# Changing an antibody Fv against fungalysin

The target is fungalysin from Paxillus involutus ATCC 200175: MSLWTRNLTFKSNDLGHDATLVLIFDKDIQGIYRDTSQVCWKALEFPAQGQYSANATFQNQIAFVKPEVEGGVIVGASAYTFVGFGQQTTLTKDGNNAYKFSTPAVVMGLPGMKNGCPDSEDVAMGIAGSNPGAPPVPALYFSDVPSKALLNSQFNPDLSAYITSQYREGEIIRGQVSSPVIWNYNLARLRESTTWALTYDPATGQYMLTQE

The starting Fv, with VH and VL each numbered sequentially: VH: DVQLQESGPSLVKPSQTLSLTCSVTGDSITNKFNSWIRKFPGNRLEYMGFVFEGDATNYNPSLKSRISITRDTSKNQYYLDLNSVTTEDTATYYCANNFLDYWGQGTLVTVSA VL: DIVLTQSPATLSVTPGNSVSLSCRASQSIYGNLHWYQQKSHESPRLLIKYASRLESGIPSRFSGSGSGTDFTLSINSVETEDFGMYFCQQAQDPPVTFGGGTKLEIK

Predicted structure:
Amino acid sequence: MSLWTRNLTFKSNDLGHDATLVLIFDKDIQGIYRDTSQVCWKALEFPAQGQYSANATFQNQIAFVKPEVEGGVIVGASAYTFVGFGQQTTLTKDGNNAYKFSTPAVVMGLPGMKNGCPDSEDVAMGIAGSNPGAPPVPALYFSDVPSKALLNSQFNPDLSAYITSQYREGEIIRGQVSSPVIWNYNLARLRESTTWALTYDPATGQYMLTQE
Amino acid sequence: DVQLQESGPSLVKPSQTLSLTCSVTGDSITNKFNSWIRKFPGNRLEYMGFVFEGDATNYNPSLKSRISITRDTSKNQYYLDLNSVTTEDTATYYCANNFLDYWGQGTLVTVSA
Amino acid sequence: DIVLTQSPATLSVTPGNSVSLSCRASQSIYGNLHWYQQKSHESPRLLIKYASRLESGIPSRFSGSGSGTDFTLSINSVETEDFGMYFCQQAQDPPVTFGGGTKLEIK
Repeated sequence: MSLWTRNLTFKSNDLGHDATLVLIFDKDIQGIYRDTSQVCWKALEFPAQGQYSANATFQNQIAFVKPEVEGGVIVGASAYTFVGFGQQTTLTKDGNNAYKFSTPAVVMGLPGMKNGCPDSEDVAMGIAGSNPGAPPVPALYFSDVPSKALLNSQFNPDLSAYITSQYREGEIIRGQVSSPVIWNYNLARLRESTTWALTYDPATGQYMLTQE
Repeated sequence: DVQLQESGPSLVKPSQTLSLTCSVTGDSITNKFNSWIRKFPGNRLEYMGFVFEGDATNYNPSLKSRISITRDTSKNQYYLDLNSVTTEDTATYYCANNFLDYWGQGTLVTVSA
Repeated sequence: DIVLTQSPATLSVTPGNSVSLSCRASQSIYGNLHWYQQKSHESPRLLIKYASRLESGIPSRFSGSGSGTDFTLSINSVETEDFGMYFCQQAQDPPVTFGGGTKLEIK
């Protein structure tokens, strides 16, 4: 499977209000586990006045992550490994509770991970960062994956944007985002680089993102 | 519309090698699992193994070292060789695409002296 | 190897009635179970993947449920084209294995 990148540029000019643009991936994945939560992938802040520009970069390279969570926010990873099409990894922990993902092996299936720990584990799915050595940025969270369960993923890069200050990057989203979706695209169908203008319409009270 | 077609001999003598070809149209085999499955008399299905990207293979342990699955991506074909056959290898042989989404029509191979 | 036991071996039904077919695994396969239909002189056709996900082009009268060791394929209001063999298949642990099948036939 070929790797590809999408560079998203979001711009404002005299927006009139301070606003936070939150980017969240869809949680519709194939698999045997249904206790899936979305994670705030990006939270981009736009000032009320002046010209401003913020960027988000997506790479279609996916990792499984043993997350470190503080106050409902993923703040780090105890272990992670990137997996490709037809690869499966196994999460284990040793007698000192040090987590490890096995070197991915070829197995007939979607990219996947098996919980090889004796107990249920929380795991996350992350997206490759902008730098080759950077740890993955969390996108989805899976609570209480049972021992020996196989979690498969056919990640669908369906991304939604919202105006809300409710979430921080890495925050596990409980329930649904209450703000309206103002932008939704499958990133596989976009050009490599796209630019989007964030505007506020005082007549309707609504924010919009339109492609430049 | 992916299509798979098995071809090869319908009769093989014991101790010989069974060799079959799967020809695929409508999709590339390059980044796919390319599988062989057989159905014995009495409707028992057995997964035999696959060849995958980088010519990586995975074989059913029941076939031990008798099986070889190979491919030629330039012809969009993959192949089954089963060595040292016996009458117990008489079955309908299927090739199947990727996650067994699409199967060929199957070819009956009889092993008989 | 993971053994899949399908029951009943034969199920007779009048068209228009609903049926359920059972597949039981010898150990937990969580949701890694797939259902196939095979009619006479045809190759197997994928119906359901991952226990409950209906394959594209398969009528909505087919549905799947279950997790762990016990799985069910349900056909709501059986139609005459539904008669044939049904197999379950797991890919949780190598090797891939299939159930022995259930024959669905007209009553």

Every structure here, and every verdict on whether a change helps, hurts or preserves binding, is computed rather than measured.

## VH F50Y and VL Y30L

Q: VH Phe50 rests against target Val106 and Met108. VL Tyr30 contacts target Ile32, Pro146, Lys148 and Ala149, and hydrogen-bonds to the Ser147 backbone. If I introduce F50Y/Y30L, does binding go down?

A: Yes, predicted binding drops, and the starting design remains the template. The mutant has no reliable pose. A hydroxyl may be unwelcome beside greasy side chains, or leucine may cover less surface than the ring it replaces.

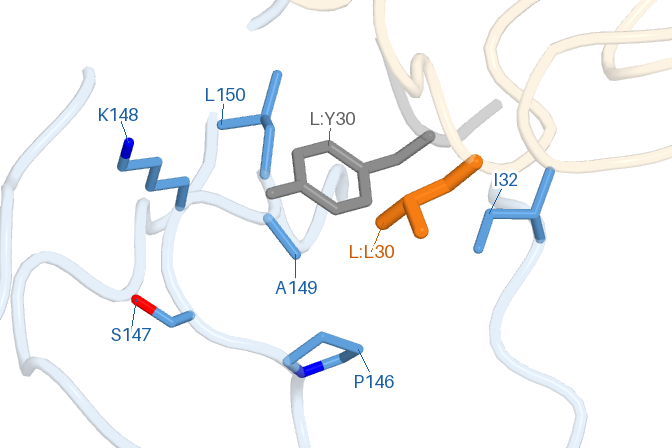
VL Y30L near target Ile32, Pro146 and Lys148, with the old side chain gray, the new one orange and the target's residues blue. Throughout, dashed lines are the polar contacts of just the one model drawn; the discussion ignores those that don't recur across predictions.

## VH F33E

Q: VH Phe33, in CDR-H1, lies against target Gly86, Val107 and Met108. How does F33E fare compared with the template?

A: It is predicted to fare worse and is dropped. Its placement is uncertain, but glutamate would probably have to shed water on a nonpolar patch with no compensating charge.

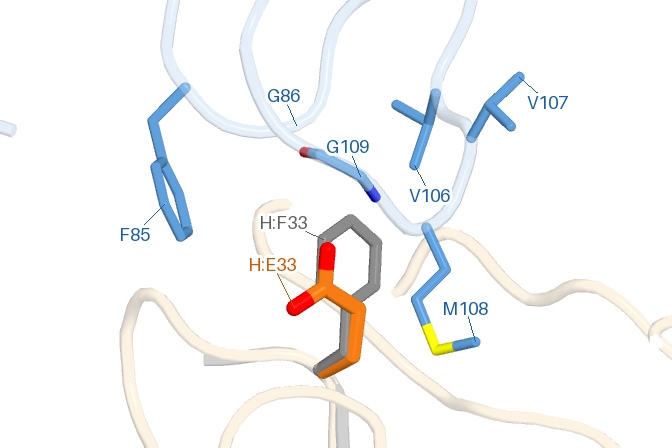
VH F33E, laid onto the template's pose, near target Gly86, Val107 and Met108.

## VL G31E/Q92T

Q: VL Gly31 grazes target Ile32, while VL Gln92 hydrogen-bonds to the backbone of target Lys148. How does G31E/Q92T compare with the template in affinity?

A: Its computed affinity falls short, so the template stays. No dependable structure emerges. Threonine may be too short to reach the backbone, or glutamate may fit poorly where there was no side chain.

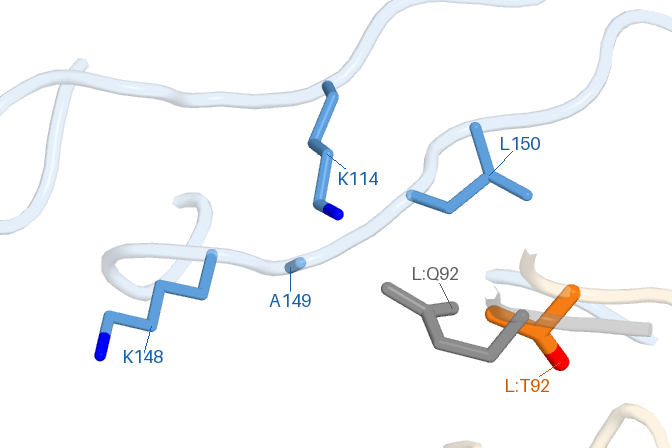
VL Q92T near target Lys114, Lys148, Ala149 and Leu150.

## VH F33V and VL N32T/K49L

Q: VH Phe33 covers target Gly86, Val107 and Met108. VL Asn32 meets target Ile32, and framework VL Lys49 brushes target Gln30. Could F33V/N32T/K49L boost binding?

A: No, it is expected to reduce binding, and none of the changes is kept. Valine may underfill the ring's space, but with an unresolved pose and three simultaneous changes, the cause stays open.

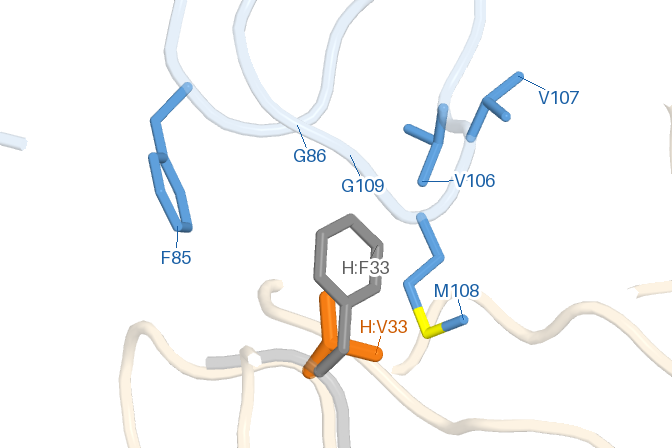
VH F33V, laid onto the template's pose, near target Gly86, Val107 and Met108.

## VH F50H and VL N32S

Q: VH Phe50, in CDR-H2, touches target Val106 and Met108, and VL Asn32 touches target Ile32. Is F50H/N32S enhancing, neutral or detrimental?

A: Detrimental, by prediction, so the template is unchanged. The new contacts cannot be read with confidence. Histidine is more polar than phenylalanine and serine is shorter than asparagine, so either could loosen the fit.

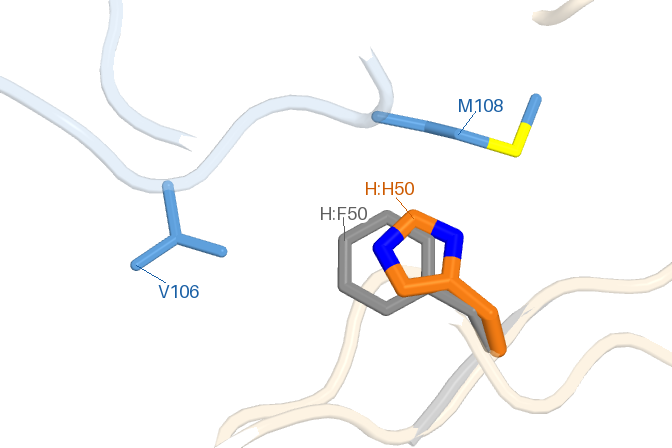
VH F50H, laid onto the template's pose, near target Val106 and Met108.

## VL Y30F/N32Y

Q: In CDR-L1, VL Tyr30 and Asn32 both touch target Ile32, and the tyrosine also lies along target Pro146 to Ala149. If Y30F/N32Y were made, would binding suffer?

A: No, modelled binding improves, and this mutant becomes the template. VL Phe30 keeps target Pro146, Lys148 and Ala149 but gives up Ile32 and the bond to Ser147. VL Tyr32 contacts target Ile32 and Leu150 and hydrogen-bonds to the Leu150 backbone.

Elsewhere, VH Phe99 loses target Phe85, and VL Arg53 loses its bond to the target Ile29 backbone. The new tyrosine's reach may outweigh these losses, though neither change is tested alone.

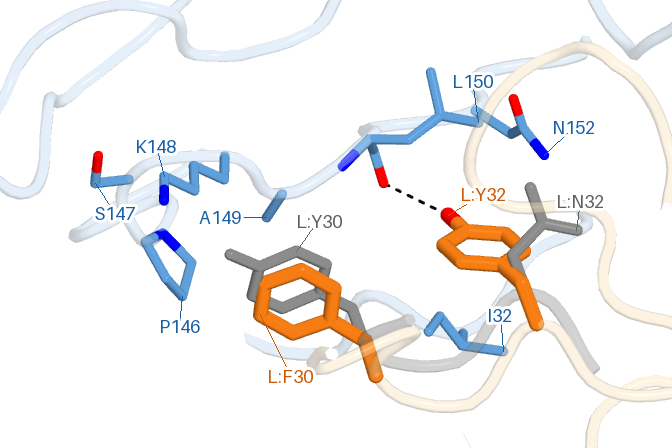
VL Y30F/N32Y near target Ile32, Pro146, Lys148, Ala149 and Leu150.

## VH F52S/A56I and VL G31L

Q: VH Phe52 spans target Phe85, Gly86 and Val106. VH Ala56 also meets that valine, and VL Gly31 skims target Ile32. If I introduce F52S/A56I/G31L, does binding go down?

A: Yes, predicted binding drops sharply, and the mutant is discarded. With no trustworthy pose, the reason is a guess: serine removes a broad aromatic surface, while the two larger side chains may crowd their neighbours.

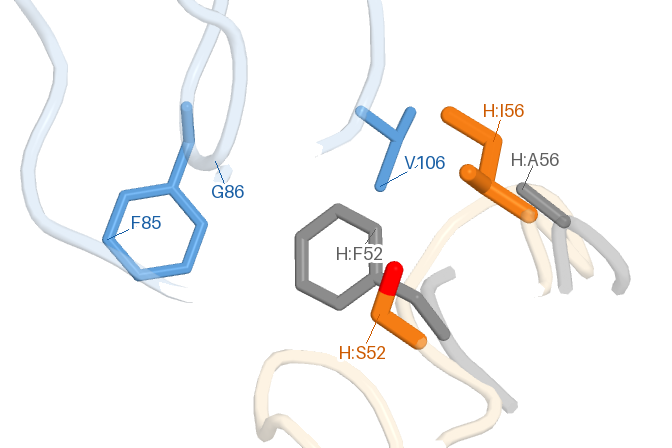
VH F52S/A56I, laid onto the template's pose, near target Phe85, Gly86 and Val106.

## VH E53I and VL Q92Y

Q: VH Glu53 hydrogen-bonds to the backbone of target Met1, and VL Gln92 to that of target Lys148. How does E53I/Q92Y fare against the template?

A: Far worse in the prediction, so it is set aside. Its geometry is unclear, but isoleucine's side chain cannot hydrogen-bond, and a bulky tyrosine may not reproduce glutamine's bond.

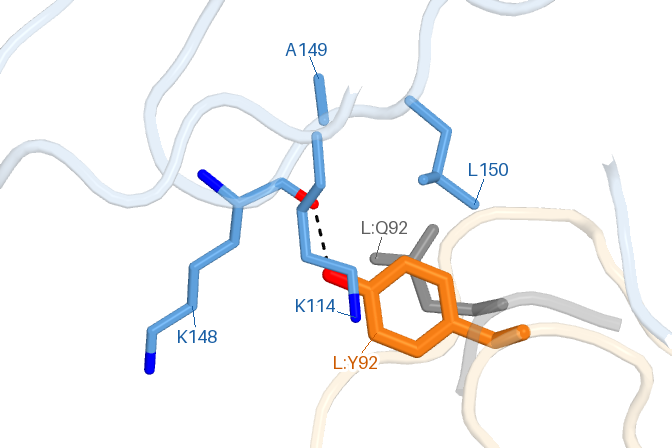
VL Q92Y near target Lys114, Lys148, Ala149 and Leu150.

## VH F99L and VL P94D

Q: VH Phe99, in CDR-H3, sits against target Met108, Gly109 and Leu110. VL Pro94, in CDR-L3, has no consistent target contact. How does the affinity of F99L/P94D compare with the template's?

A: It is computed to fall far short, and the template stands. There is no convincing pose to inspect. The smaller leucine could alter packing, or replacing proline could loosen its loop.

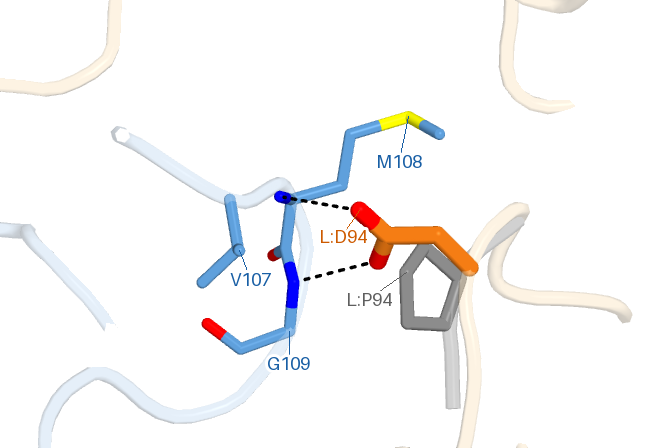
VL P94D with target Val107, Met108 and Gly109.

## VH F99L

Q: VH Phe99 still lies along target Met108 to Leu110. Could F99L alone boost binding?

A: Yes, it is predicted to boost binding, and it joins the template. VH Leu99 keeps those contacts and adds target Phe85, which VH Phe33 and Asn98 now also reach. A smaller hydrophobic side chain may let VH settle closer.

This points to VL P94D as the source of the previous mutant's loss, perhaps through a changed loop shape or the added charge.

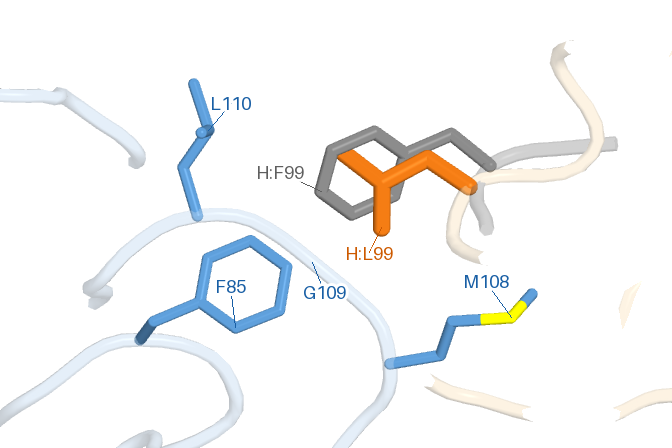
VH F99L near target Phe85, Met108, Gly109 and Leu110.

## VH E53R

Q: In this template, VH Glu53 makes no lasting contact with the target. Is the charge reversal E53R enhancing, neutral or detrimental?

A: Neutral, as computed, so glutamate stays. The arginine hydrogen-bonds to the backbone of target Phe85, but that may only repay the cost of restraining a long, flexible side chain.

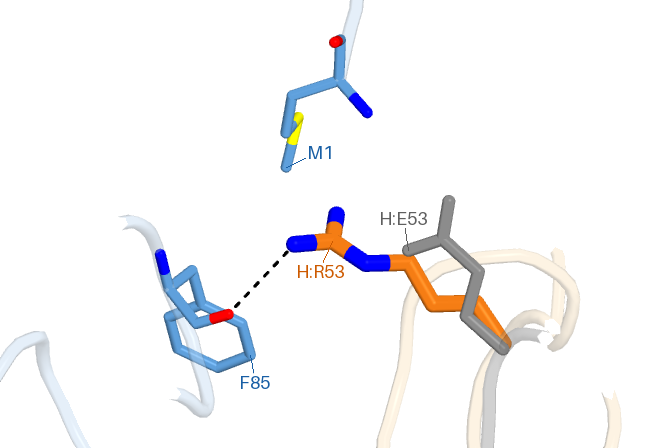
VH E53R near target Met1 and Phe85.

## VH N31D/N58K and VL A91S

Q: VH Asn31 grazes target Phe85, VH Asn58 has no regular target partner, and VL Ala91 brushes target Leu150. If N31D/N58K/A91S were made, would binding suffer?

A: No, predicted binding improves, and all three changes enter the template. VH Lys58 hydrogen-bonds to the backbone of target Val106, while VH Asp31 and VL Ser91 keep the same faint contacts. Lysine's longer reach is a plausible explanation, but its contribution is not isolated.

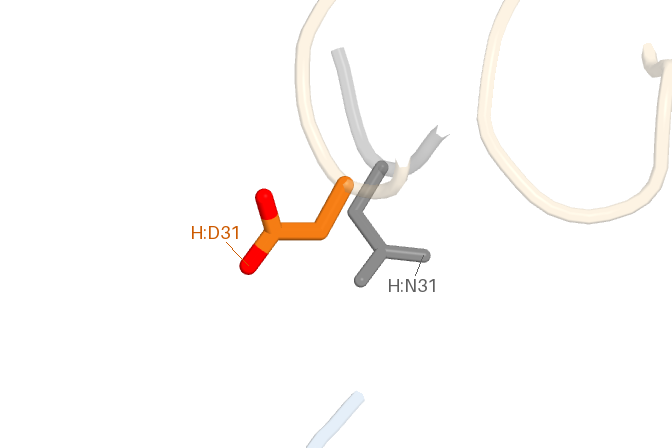
VH N31D, with no target residue close enough to be drawn.

## VH F33D

Q: VH Phe33 now contacts target Phe85, Gly86, Val106, Val107 and Met108. If I introduce F33D, does binding go down?

A: Yes, modelled binding drops steeply, so phenylalanine stays. The mutant cannot be placed reliably. As with glutamate earlier, a charged side chain seems a poor substitute for a ring bridging two nonpolar stretches of the target.

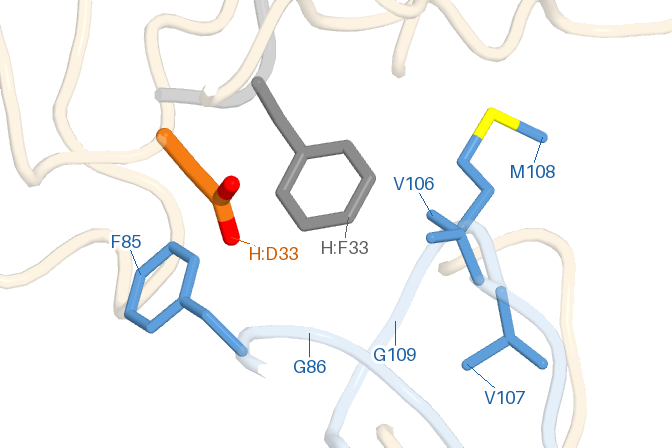
VH F33D near target Phe85, Gly86, Val106 and Met108.

## VL F30I

Q: VL Phe30 lies across target Pro146, Lys148 and Ala149. How does F30I fare compared with the template?

A: It is predicted to fare worse and is not kept. Of those partners, isoleucine retains only Ala149, and VL Gln92 loses its bond to the target Lys148 backbone. Hydrophobicity alone appears insufficient here: a flat ring probably covers this stretch better than a branched side chain.

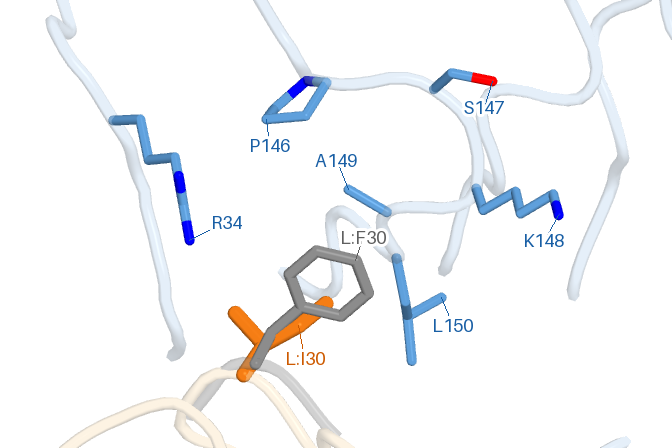
VL F30I near target Pro146, Lys148 and Ala149.

## VH E53R and VL V96P

Q: VH Glu53 now just reaches target Met1, and VL Val96 skims target Met108. How does E53R/V96P compare with the template in affinity?

A: Its computed affinity matches closely, so the template stays. VH Arg53 contacts target Met1 and bonds to the Phe85 backbone, and VL Pro96 rests against target Met108. However, VH Ala56 loses target Val106, so gains and losses may cancel.

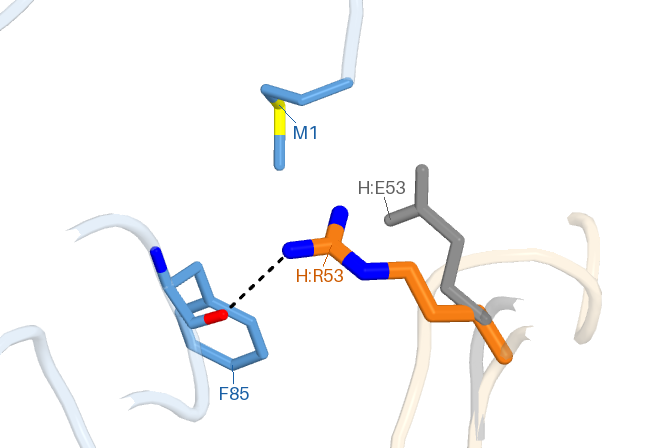
VH E53R beside target Met1 and Phe85.

## VH D31N/F50L and VL Y32L

Q: VH Asp31 grazes target Phe85, and VH Phe50 touches target Val106 and Met108. VL Tyr32 contacts target Ile32, Leu150 and Asn152, bonding to the backbones of the latter two. Could D31N/F50L/Y32L boost binding?

A: No, it is expected to reduce binding, and the template is kept. VL Leu32 holds the same neighbours without the hydrogen bonds, VH Leu50 keeps only target Met108, and VH Asn31 remains peripheral.

VH Ala56 loses target Val106, while VH Lys58 trades its bond to that valine for simple packing. A new bond from VL Tyr50 to target Asn152 apparently cannot offset the combined losses.

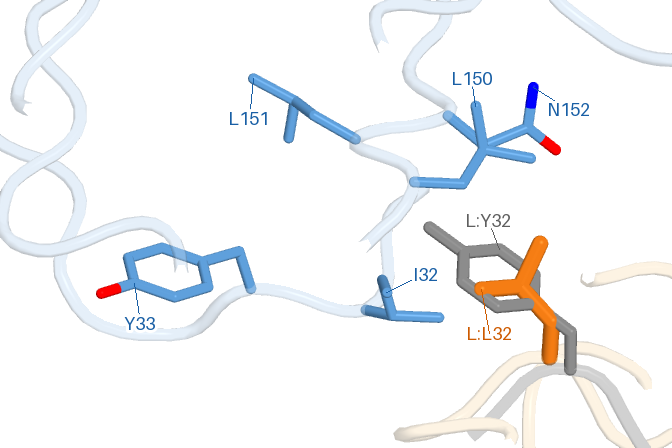
VL Y32L near target Ile32, Leu150 and Asn152.

## VH N34S/E53R

Q: VH Asn34 has no persistent target contact, and VH Glu53 brushes target Met1. Is N34S/E53R enhancing, neutral or detrimental?

A: Neutral in the prediction, so neither change is adopted. VH Ser34 finds no steady partner, VH Arg53 only grazes target Met1 and Phe85, and VH Ala56 loses target Val106. Both changed positions are probably too peripheral for these swaps to matter much.

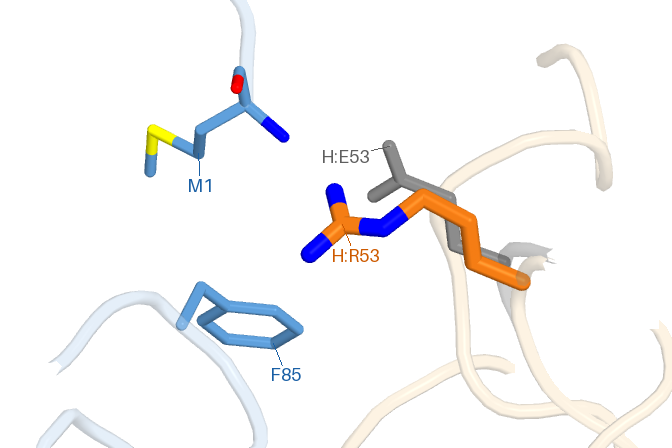
VH E53R with target Met1 and Phe85.

## What fungalysin wants from a binder

The best design overall is: VH: DVQLQESGPSLVKPSQTLSLTCSVTGDSITDKFNSWIRKFPGNRLEYMGFVFEGDATKYNPSLKSRISITRDTSKNQYYLDLNSVTTEDTATYYCANNLLDYWGQGTLVTVSA VL: DIVLTQSPATLSVTPGNSVSLSCRASQSIFGYLHWYQQKSHESPRLLIKYASRLESGIPSRFSGSGSGTDFTLSINSVETEDFGMYFCQQSQDPPVTFGGGTKLEIK

It carries VH N31D/N58K/F99L and VL Y30F/N32Y/A91S. It is predicted to bind far better than the start, with moderate confidence in the modelled interface.

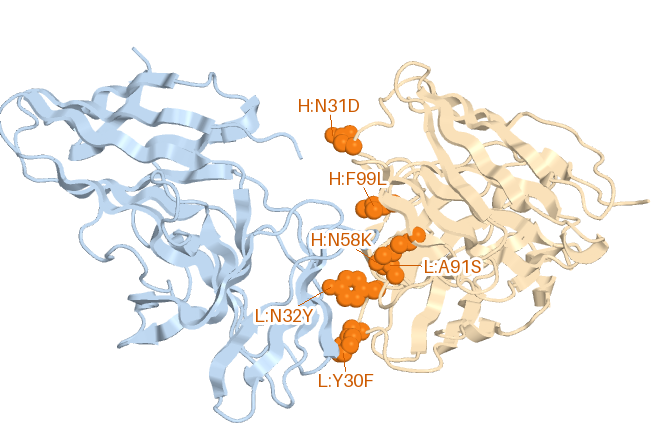
The whole final complex, with the target pale blue, the binder pale orange and side chains that differ from the start as orange spheres.

The predictions favor a hydrophobic VH surface over target Phe85, Gly86 and Val106 to Leu110. VH Phe33, Phe50 and Phe52 supply rings, supported by VH Tyr47, Ala56, Asn98 and Leu100. The evidence is clearest for VH Phe33, since the other two change only in combinations. Bigger is not always better: at VH position 99, leucine is favored over phenylalanine.

On VL, they favor phenylalanine at position 30, covering target Pro146, Lys148 and Ala149, paired with tyrosine at 32, bonding to the backbones of target Leu150 and Asn152. The best design also has backbone bonds from VL Gln92 to target Lys148 and from VH Lys58 to target Val106, plus a salt bridge between VL Asp93 and target Lys114.

The predictions argue against acidic residues at VH 33, isoleucine at VL 30 and aspartate in place of VL Pro94. More tentatively, they discourage replacing VH Phe50, VH Phe52, VL Tyr32 or VL Gln92. An extra contact is not automatically useful either, as arginine at VH 53 can add a hydrogen bond while leaving predicted binding level.